The binder covered a patch of hydrophobic and polar side chains and exposed backbone, formed by loops and a short helix, on a 4Fe-4S dicluster domain-containing protein from the Bacteroidota/Chlorobiota group. All structures and binding changes described here were computed, not measured.

Target sequence: MAVLITDDCISCQACEVECPNNAIYAAGDEWLLGGDSHPALNDDHTYIAFDKCTECVGFHDEPQCIPACPSDAIVPDPDRQESNDELLAKKAKLDEIGR

Starting binder sequence: YDEQIRRLKKQQKPITKQIKANKDAKDALGGGSKAAKKAIEANTKHLIERNMSLGLRIKVLKAMKELSQ

Here is the predicted structure of the unmutated complex.
């Protein structure tokens, strides 16, 4: 199950340093994929670019951002469920085009 | 409260930028110097702690603002 960052976030960026896919961005910043910029997904707090998140599949046994968060703001997103095969395919694409 | 929150967010911005720059610098080292990576990691931890302190103050101010409405 994909993860999202809630309004409990205090914008410390501790989660960003743990992300192997560079999927975590500061409030208001554009996010990058394959050399292209995309509009910020949140202007108020730290956010995760879903298209770059593999739930750490291919790197770690579990998401590394969740235990890093001091305000417990990173939670499962029930509207975004991806299979292990889908997450591995996503990792392969990120390996090809860049993170 | 809005002005105090704005000032604290302004203080977070340069810290957040440096955390990103540190991660980019660490990634650029690849399999390079362990001492350089450790130094970057230590500085990054300090920067995160500063952002945590600012973020907690913002969270308190937002809660006080909501109670005042």

The patch centered on target residues I10 to V17, with N22 and P70 nearby. The starting design, a 69-residue minibinder, faced it with two helices. Each trial mutated the baseline, meaning the best binder up to that point, and was compared with it.

## Trial 1: Q12L and N51G

Together, Q12L and N51G lowered predicted affinity. In helix 1, binder Q12 had hydrogen-bonded to the backbone of target I10, which leucine's side chain cannot do; L12 only grazed target S11. In helix 2, glycine gave up most of binder N51's packing against target C12. Either loss may have mattered, and new bonds from binder K13 to target A27 and D29 did not compensate.

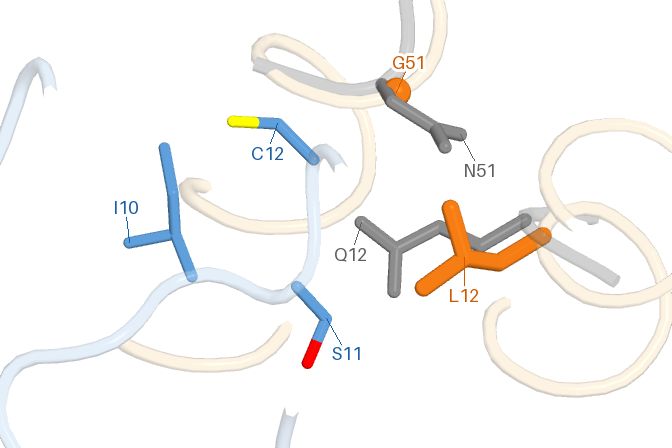
N51G and Q12L beside target I10, S11 and C12, with old side chains gray, new ones orange and target residues blue. Throughout, dashed lines are the polar contacts of just the one model drawn; the text follows the consensus of the predictions, so the two can differ.

## Trial 2: I48M

I48M was predicted to weaken binding greatly. Binder I48, in helix 2, had rested against target A14 and V17, whereas the methionine variant could not be placed reliably on the target. This shallow hydrophobic spot may suit a compact, branched side chain better than a long, flexible one.

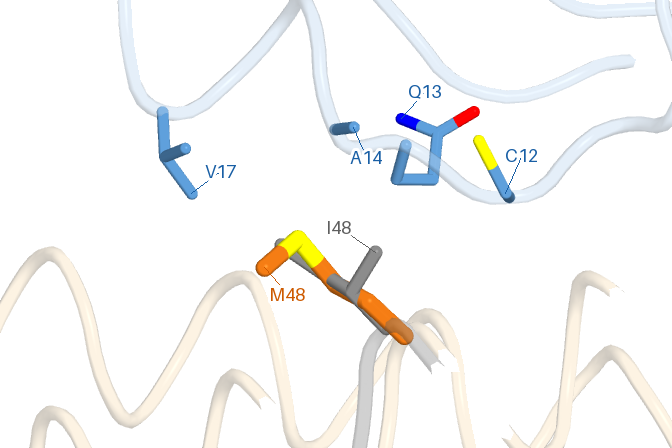
I48M with target C12, Q13, A14 and V17.

## Trial 3: Q12N

Q12N came out far behind in the prediction. The hydrogen bond to the backbone of target I10 disappeared, leaving a faint contact with target S11, although binder K59 gained a bond to target D8's backbone. Asparagine keeps the amide but is one carbon shorter, so it probably lacked the reach.

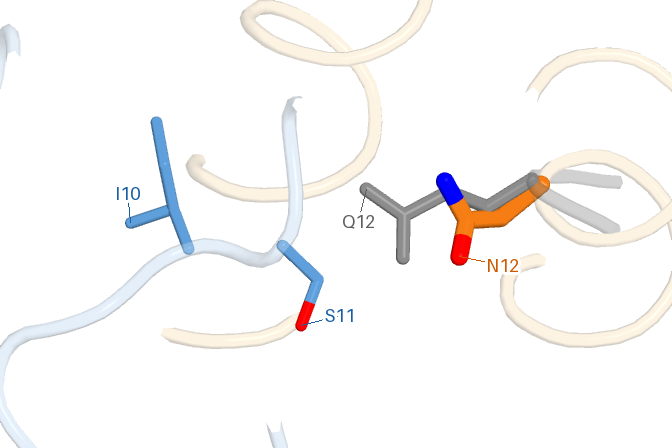
Q12N with target I10 and S11.

## Trial 4: D27Q

With D27Q, predicted affinity increased. This helix 1 position only brushed target N22 before and after, but binder K23 gained a hydrogen bond to the backbone of target E16. Removing a negative charge near an acidic target may have helped K23 settle. D27Q entered the baseline.

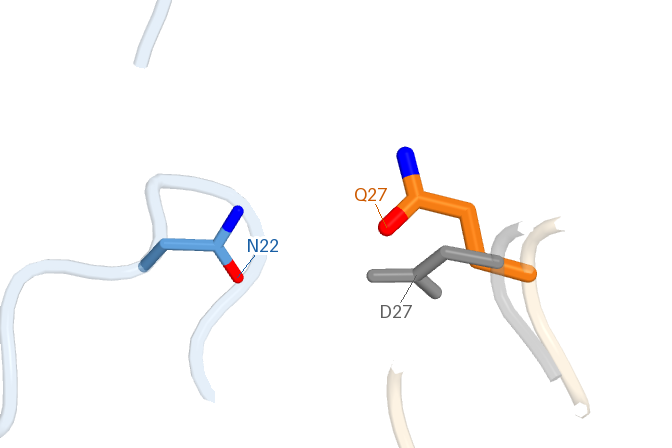
D27Q with target N22.

## Trial 5: Q12E and I19L

The predicted effect of Q12E with I19L was strongly negative. Glutamate cannot donate a hydrogen bond as glutamine does, and the bond to target I10 was lost. Further along helix 1, leucine loosened the contact that binder I19 had made with target Q13. Binder I48 also left target C12, while binder K23 and T44 gained contacts with target E16 and V17, respectively. Neither mutation could be blamed alone.

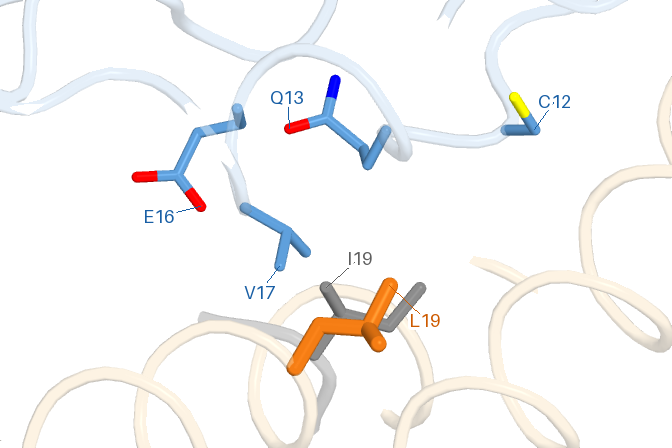
I19L with target C12, Q13, E16 and V17.

## Trial 6: D24E and K37I

D24E and K37I left predicted affinity essentially unchanged. Neither position, in helices 1 and 2 respectively, engaged the target consistently with either residue. The pair was not kept.

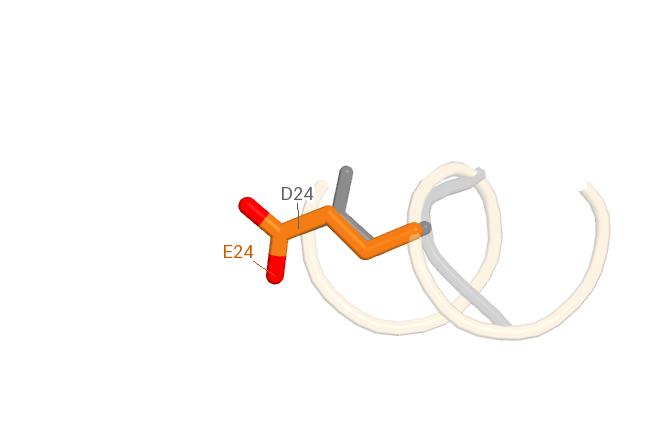
D24E, with no target residue close enough to draw.

## Trial 7: K20R

K20R made no clear difference to predicted affinity. Binder K20, in helix 1, had skimmed target E16; arginine lay against it, formed a salt bridge with it and hydrogen-bonded to the backbone of target I24. The added contacts did not explain the flat result, though exposed polar bonds often barely repay the cost of displacing water. Lysine stayed.

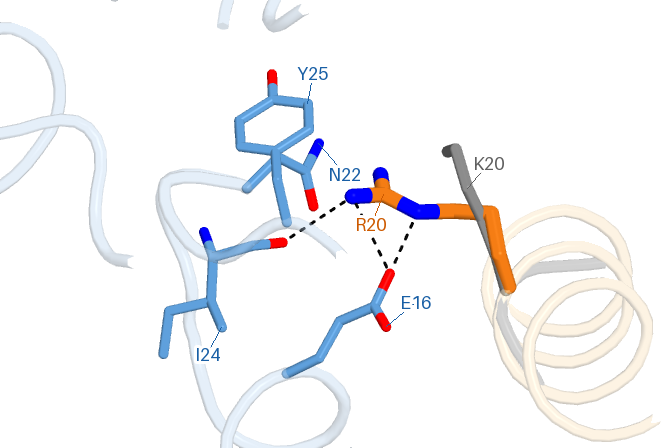
K20R with target E16, N22, I24 and Y25.

## Trial 8: G30S and K59M

G30S and K59M together were predicted to strengthen binding. Binder position 30, in the loop, stayed clear of the target. In helix 2, methionine kept K59's contact with target I10 but gave up those with target D7 and D8. Binder K23 gained a salt bridge with target E16, and binder I19 slipped off target Q13. An uncharged neighbor plausibly suited the hydrophobic I10, but neither mutation was tested alone. Both joined the baseline.

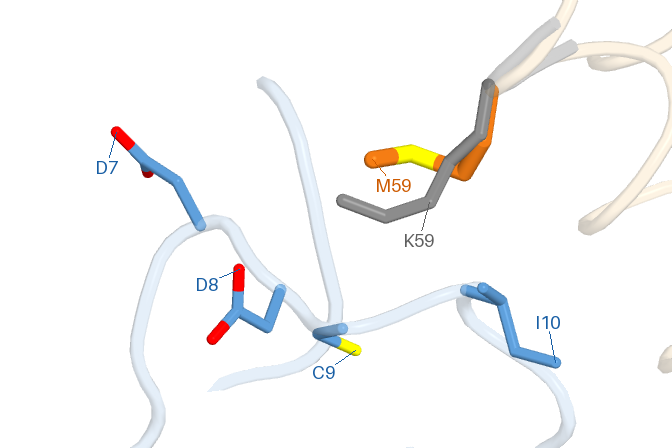
K59M with target D7, D8, C9 and I10.

## Trial 9: I48F and M59F

Predicted affinity fell sharply with I48F and M59F. Binder I48 had been lying against target C12 and A14, and binder M59 against target I10, but the variant's binding arrangement was uncertain. A rigid ring may have been too bulky at either site.

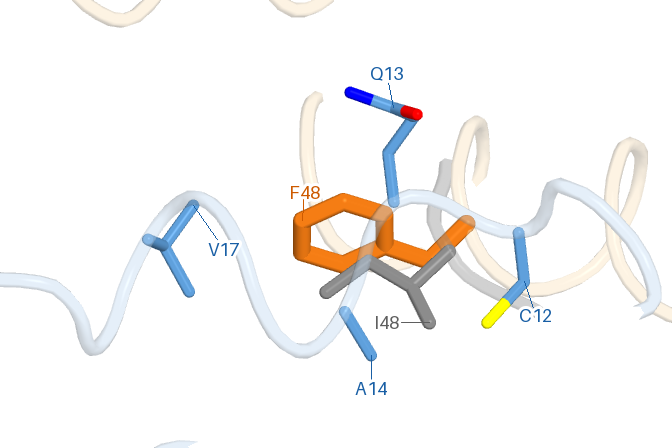
I48F with target C12, Q13, A14 and V17.

## Trial 10: H46M and S68H

The predicted effect of H46M with S68H was neutral. Both helix 2 positions lay outside the interface before and after, and the baseline was retained.

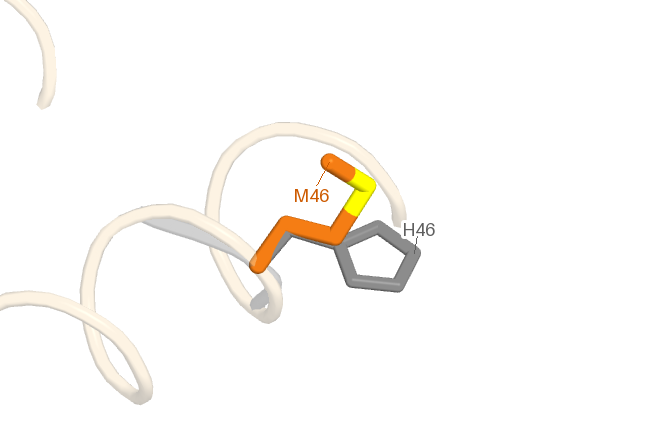
H46M, with no target residue within drawing range.

## Trial 11: Q12M and I48W

Q12M with I48W gave much lower predicted affinity. No trustworthy complex emerged, so the new contacts were unknown. Methionine lacks the amide that had bonded to target I10, and tryptophan is far larger than the isoleucine that had fitted against target C12 and A14. Either could have disrupted the fit.

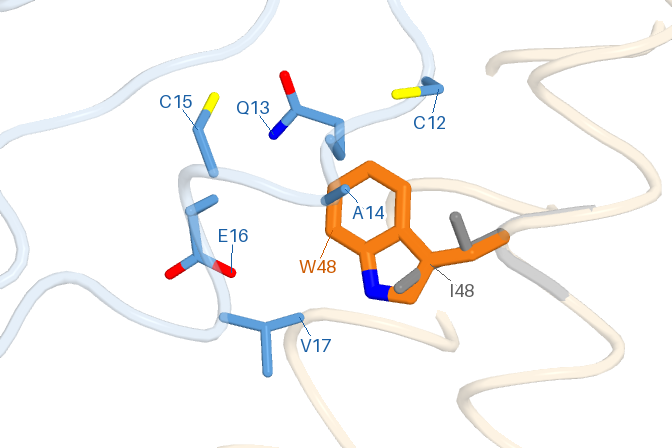
I48W laid onto the earlier design's pose, with target C12 through V17.

## Trial 12: V60M

V60M came out level in the prediction. Although next to binder M59 in helix 2, this position made no lasting contact with the target as valine or methionine. Valine remained.

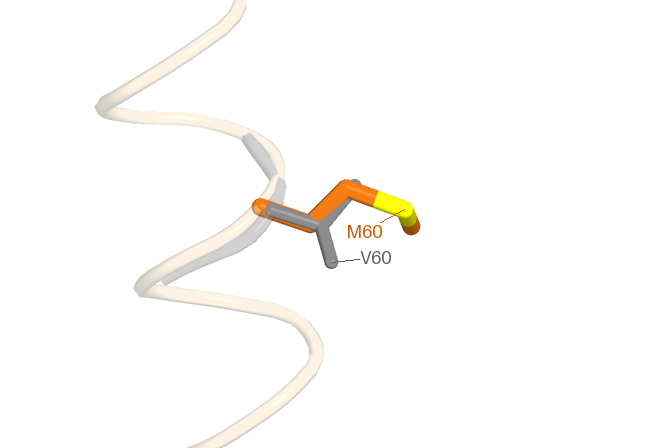
V60M, with no target residue near enough to show.

## Trial 13: I48M and K62R

Combining I48M with K62R decreased predicted affinity substantially. This time methionine could be modelled, lying against target A14 and V17 where isoleucine had met C12 and A14. In helix 2, binder K62's salt bridge with target D44 gave way to glancing arginine contacts, while binder I19 regained target Q13. I48M had already fared badly alone, so the cost of K62R remained unclear.

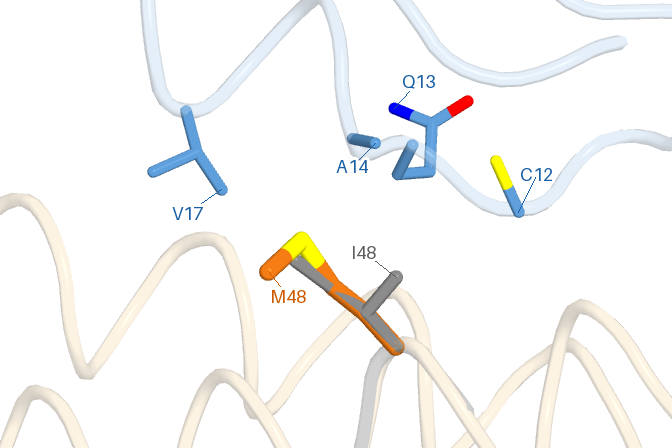
I48M beside target C12, Q13, A14 and V17.

## Trial 14: S33E

Predicted affinity held steady with S33E. This binder loop position was away from the interface, where the added charge found no regular partner. The mutation was dropped.

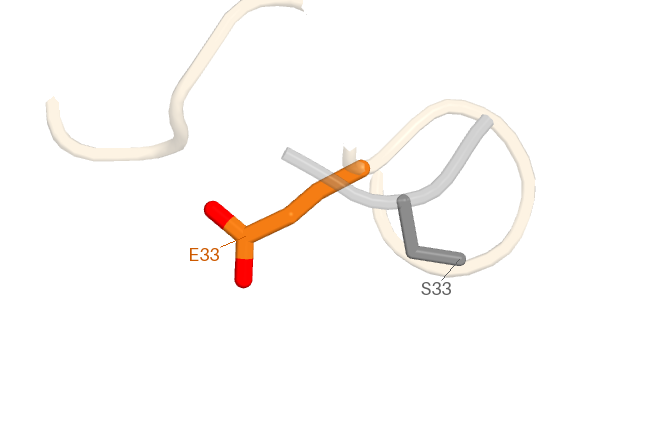
S33E, with no target residue close enough to appear.

## Trial 15: K23Q and K62A

K23Q and K62A put the design far behind in the prediction. Binder K23 had formed a salt bridge with target E16 and hydrogen bonds to target N22 and the backbone of E16 and C19; glutamine kept only the packing against target V17. Alanine removed binder K62's salt bridge to target D44, and binder K9 lost its own as well. Added packing by binder I19 and I48 did not make up the difference. The lost charges probably mattered, though their shares could not be separated.

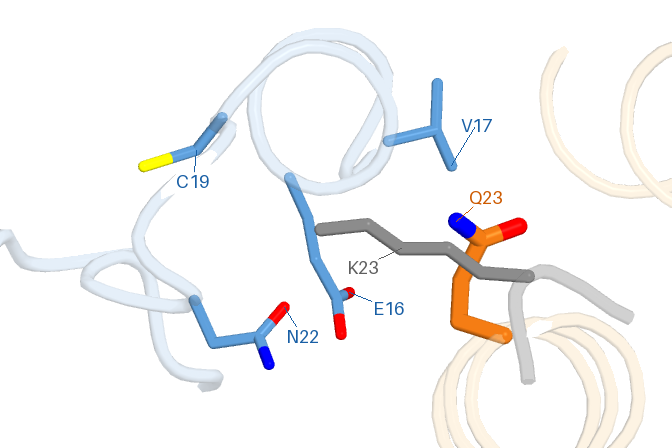
K23Q with target E16, V17, C19 and N22.

## Trial 16: K10R

K10R had little effect on predicted affinity. Neither side chain at this helix 1 position held on to the target. Binder M59 lost its contact with target I10 without an evident penalty, and the baseline stood.

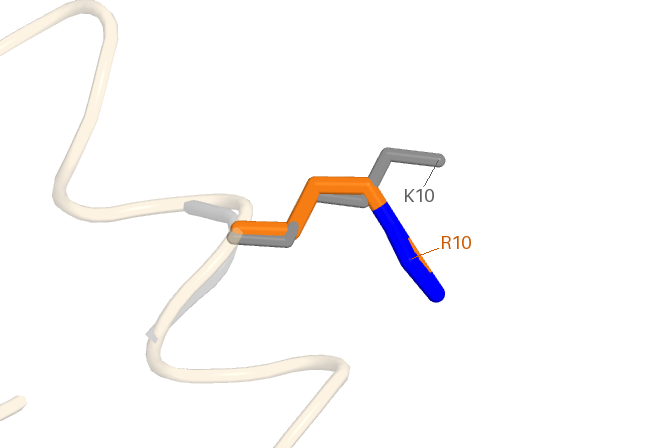
K10R, with no target residue near enough to draw.

## Trial 17: M59I

Predicted affinity was lower with M59I. Both side chains lay against target I10, so the contacts did not explain the decline. Isoleucine, which branches close to the backbone, may have fitted less comfortably than flexible methionine.

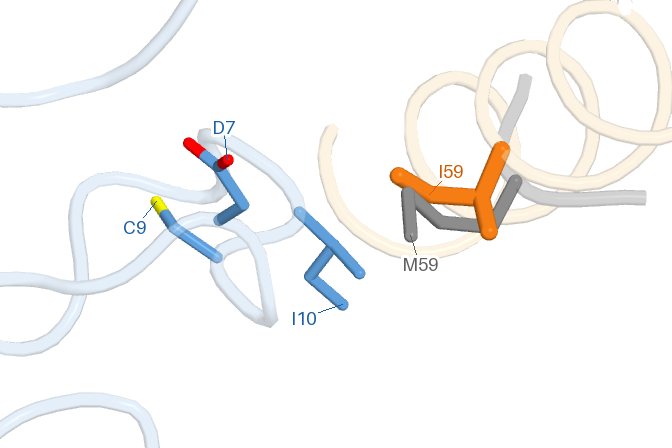
M59I with target D7, C9 and I10.

## Trial 18: K20V and I48Y

K20V with I48Y was predicted to weaken binding severely. Binder K20 had lightly touched target E16 and N22, and binder I48 had covered target C12 and A14; the variant's placement was too uncertain to read. Tyrosine's bulk was a plausible cause, but valine's contribution was unknown.

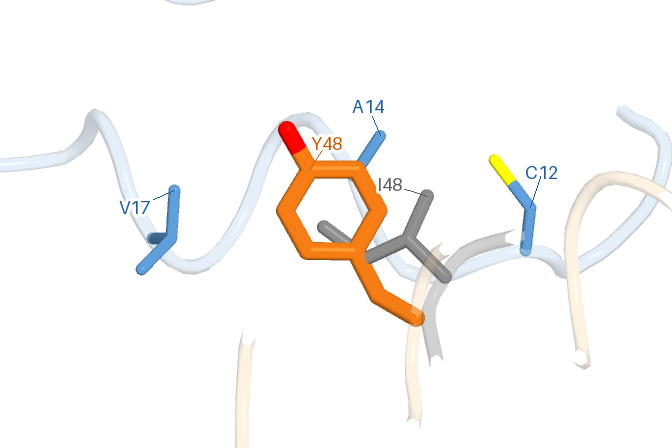
I48Y with target C12, A14 and V17.

## The resulting design

The best design came from trial 8 and carried D27Q, G30S and K59M. Its predicted affinity was higher than the starting design's, and its interface was modelled with confidence.

Final binder sequence: YDEQIRRLKKQQKPITKQIKANKDAKQALSGGSKAAKKAIEANTKHLIERNMSLGLRIMVLKAMKELSQ

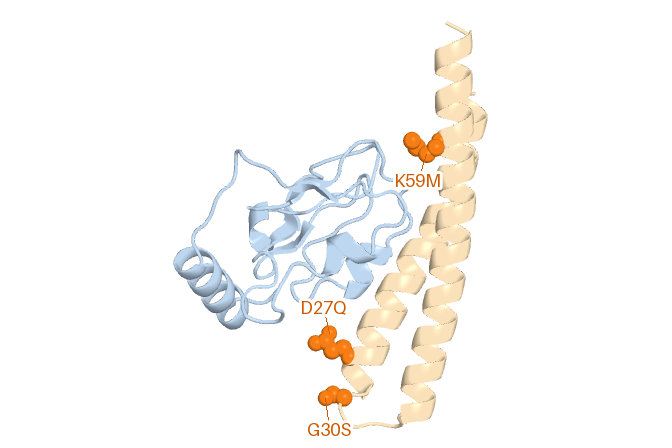
The final complex, with the target pale blue, the binder pale orange and side chains that differ from the start as orange spheres.

## What the target wants

The predictions favored a snug hydrophobic center. Binder M52, L56 and M59 gathered around target I10, with M52 also reaching target C12 and P70, while binder I48 covered target C12 and A14. Position 48 did best with isoleucine, and every variant carrying methionine or an aromatic ring there fell far behind. At position 59, methionine was preferred to isoleucine.

Around that center, the predictions favored precisely placed polar groups: glutamine at binder position 12 to reach target I10's backbone, and lysine at 23 to engage target E16, C19 and N22. Binder N51 bonded to target C12's backbone, binder K9 and K62 paired with target D44, and binder T16 rested on target Q13, though none of these was tested alone. At binder position 27, neutral glutamine was preferred to aspartate.

The changes to avoid, by these predictions, were enlarging position 48, shortening or removing the amide at 12, and stripping the charges from 23 and 62 together. Trials confined to positions away from the target offered no predicted gain.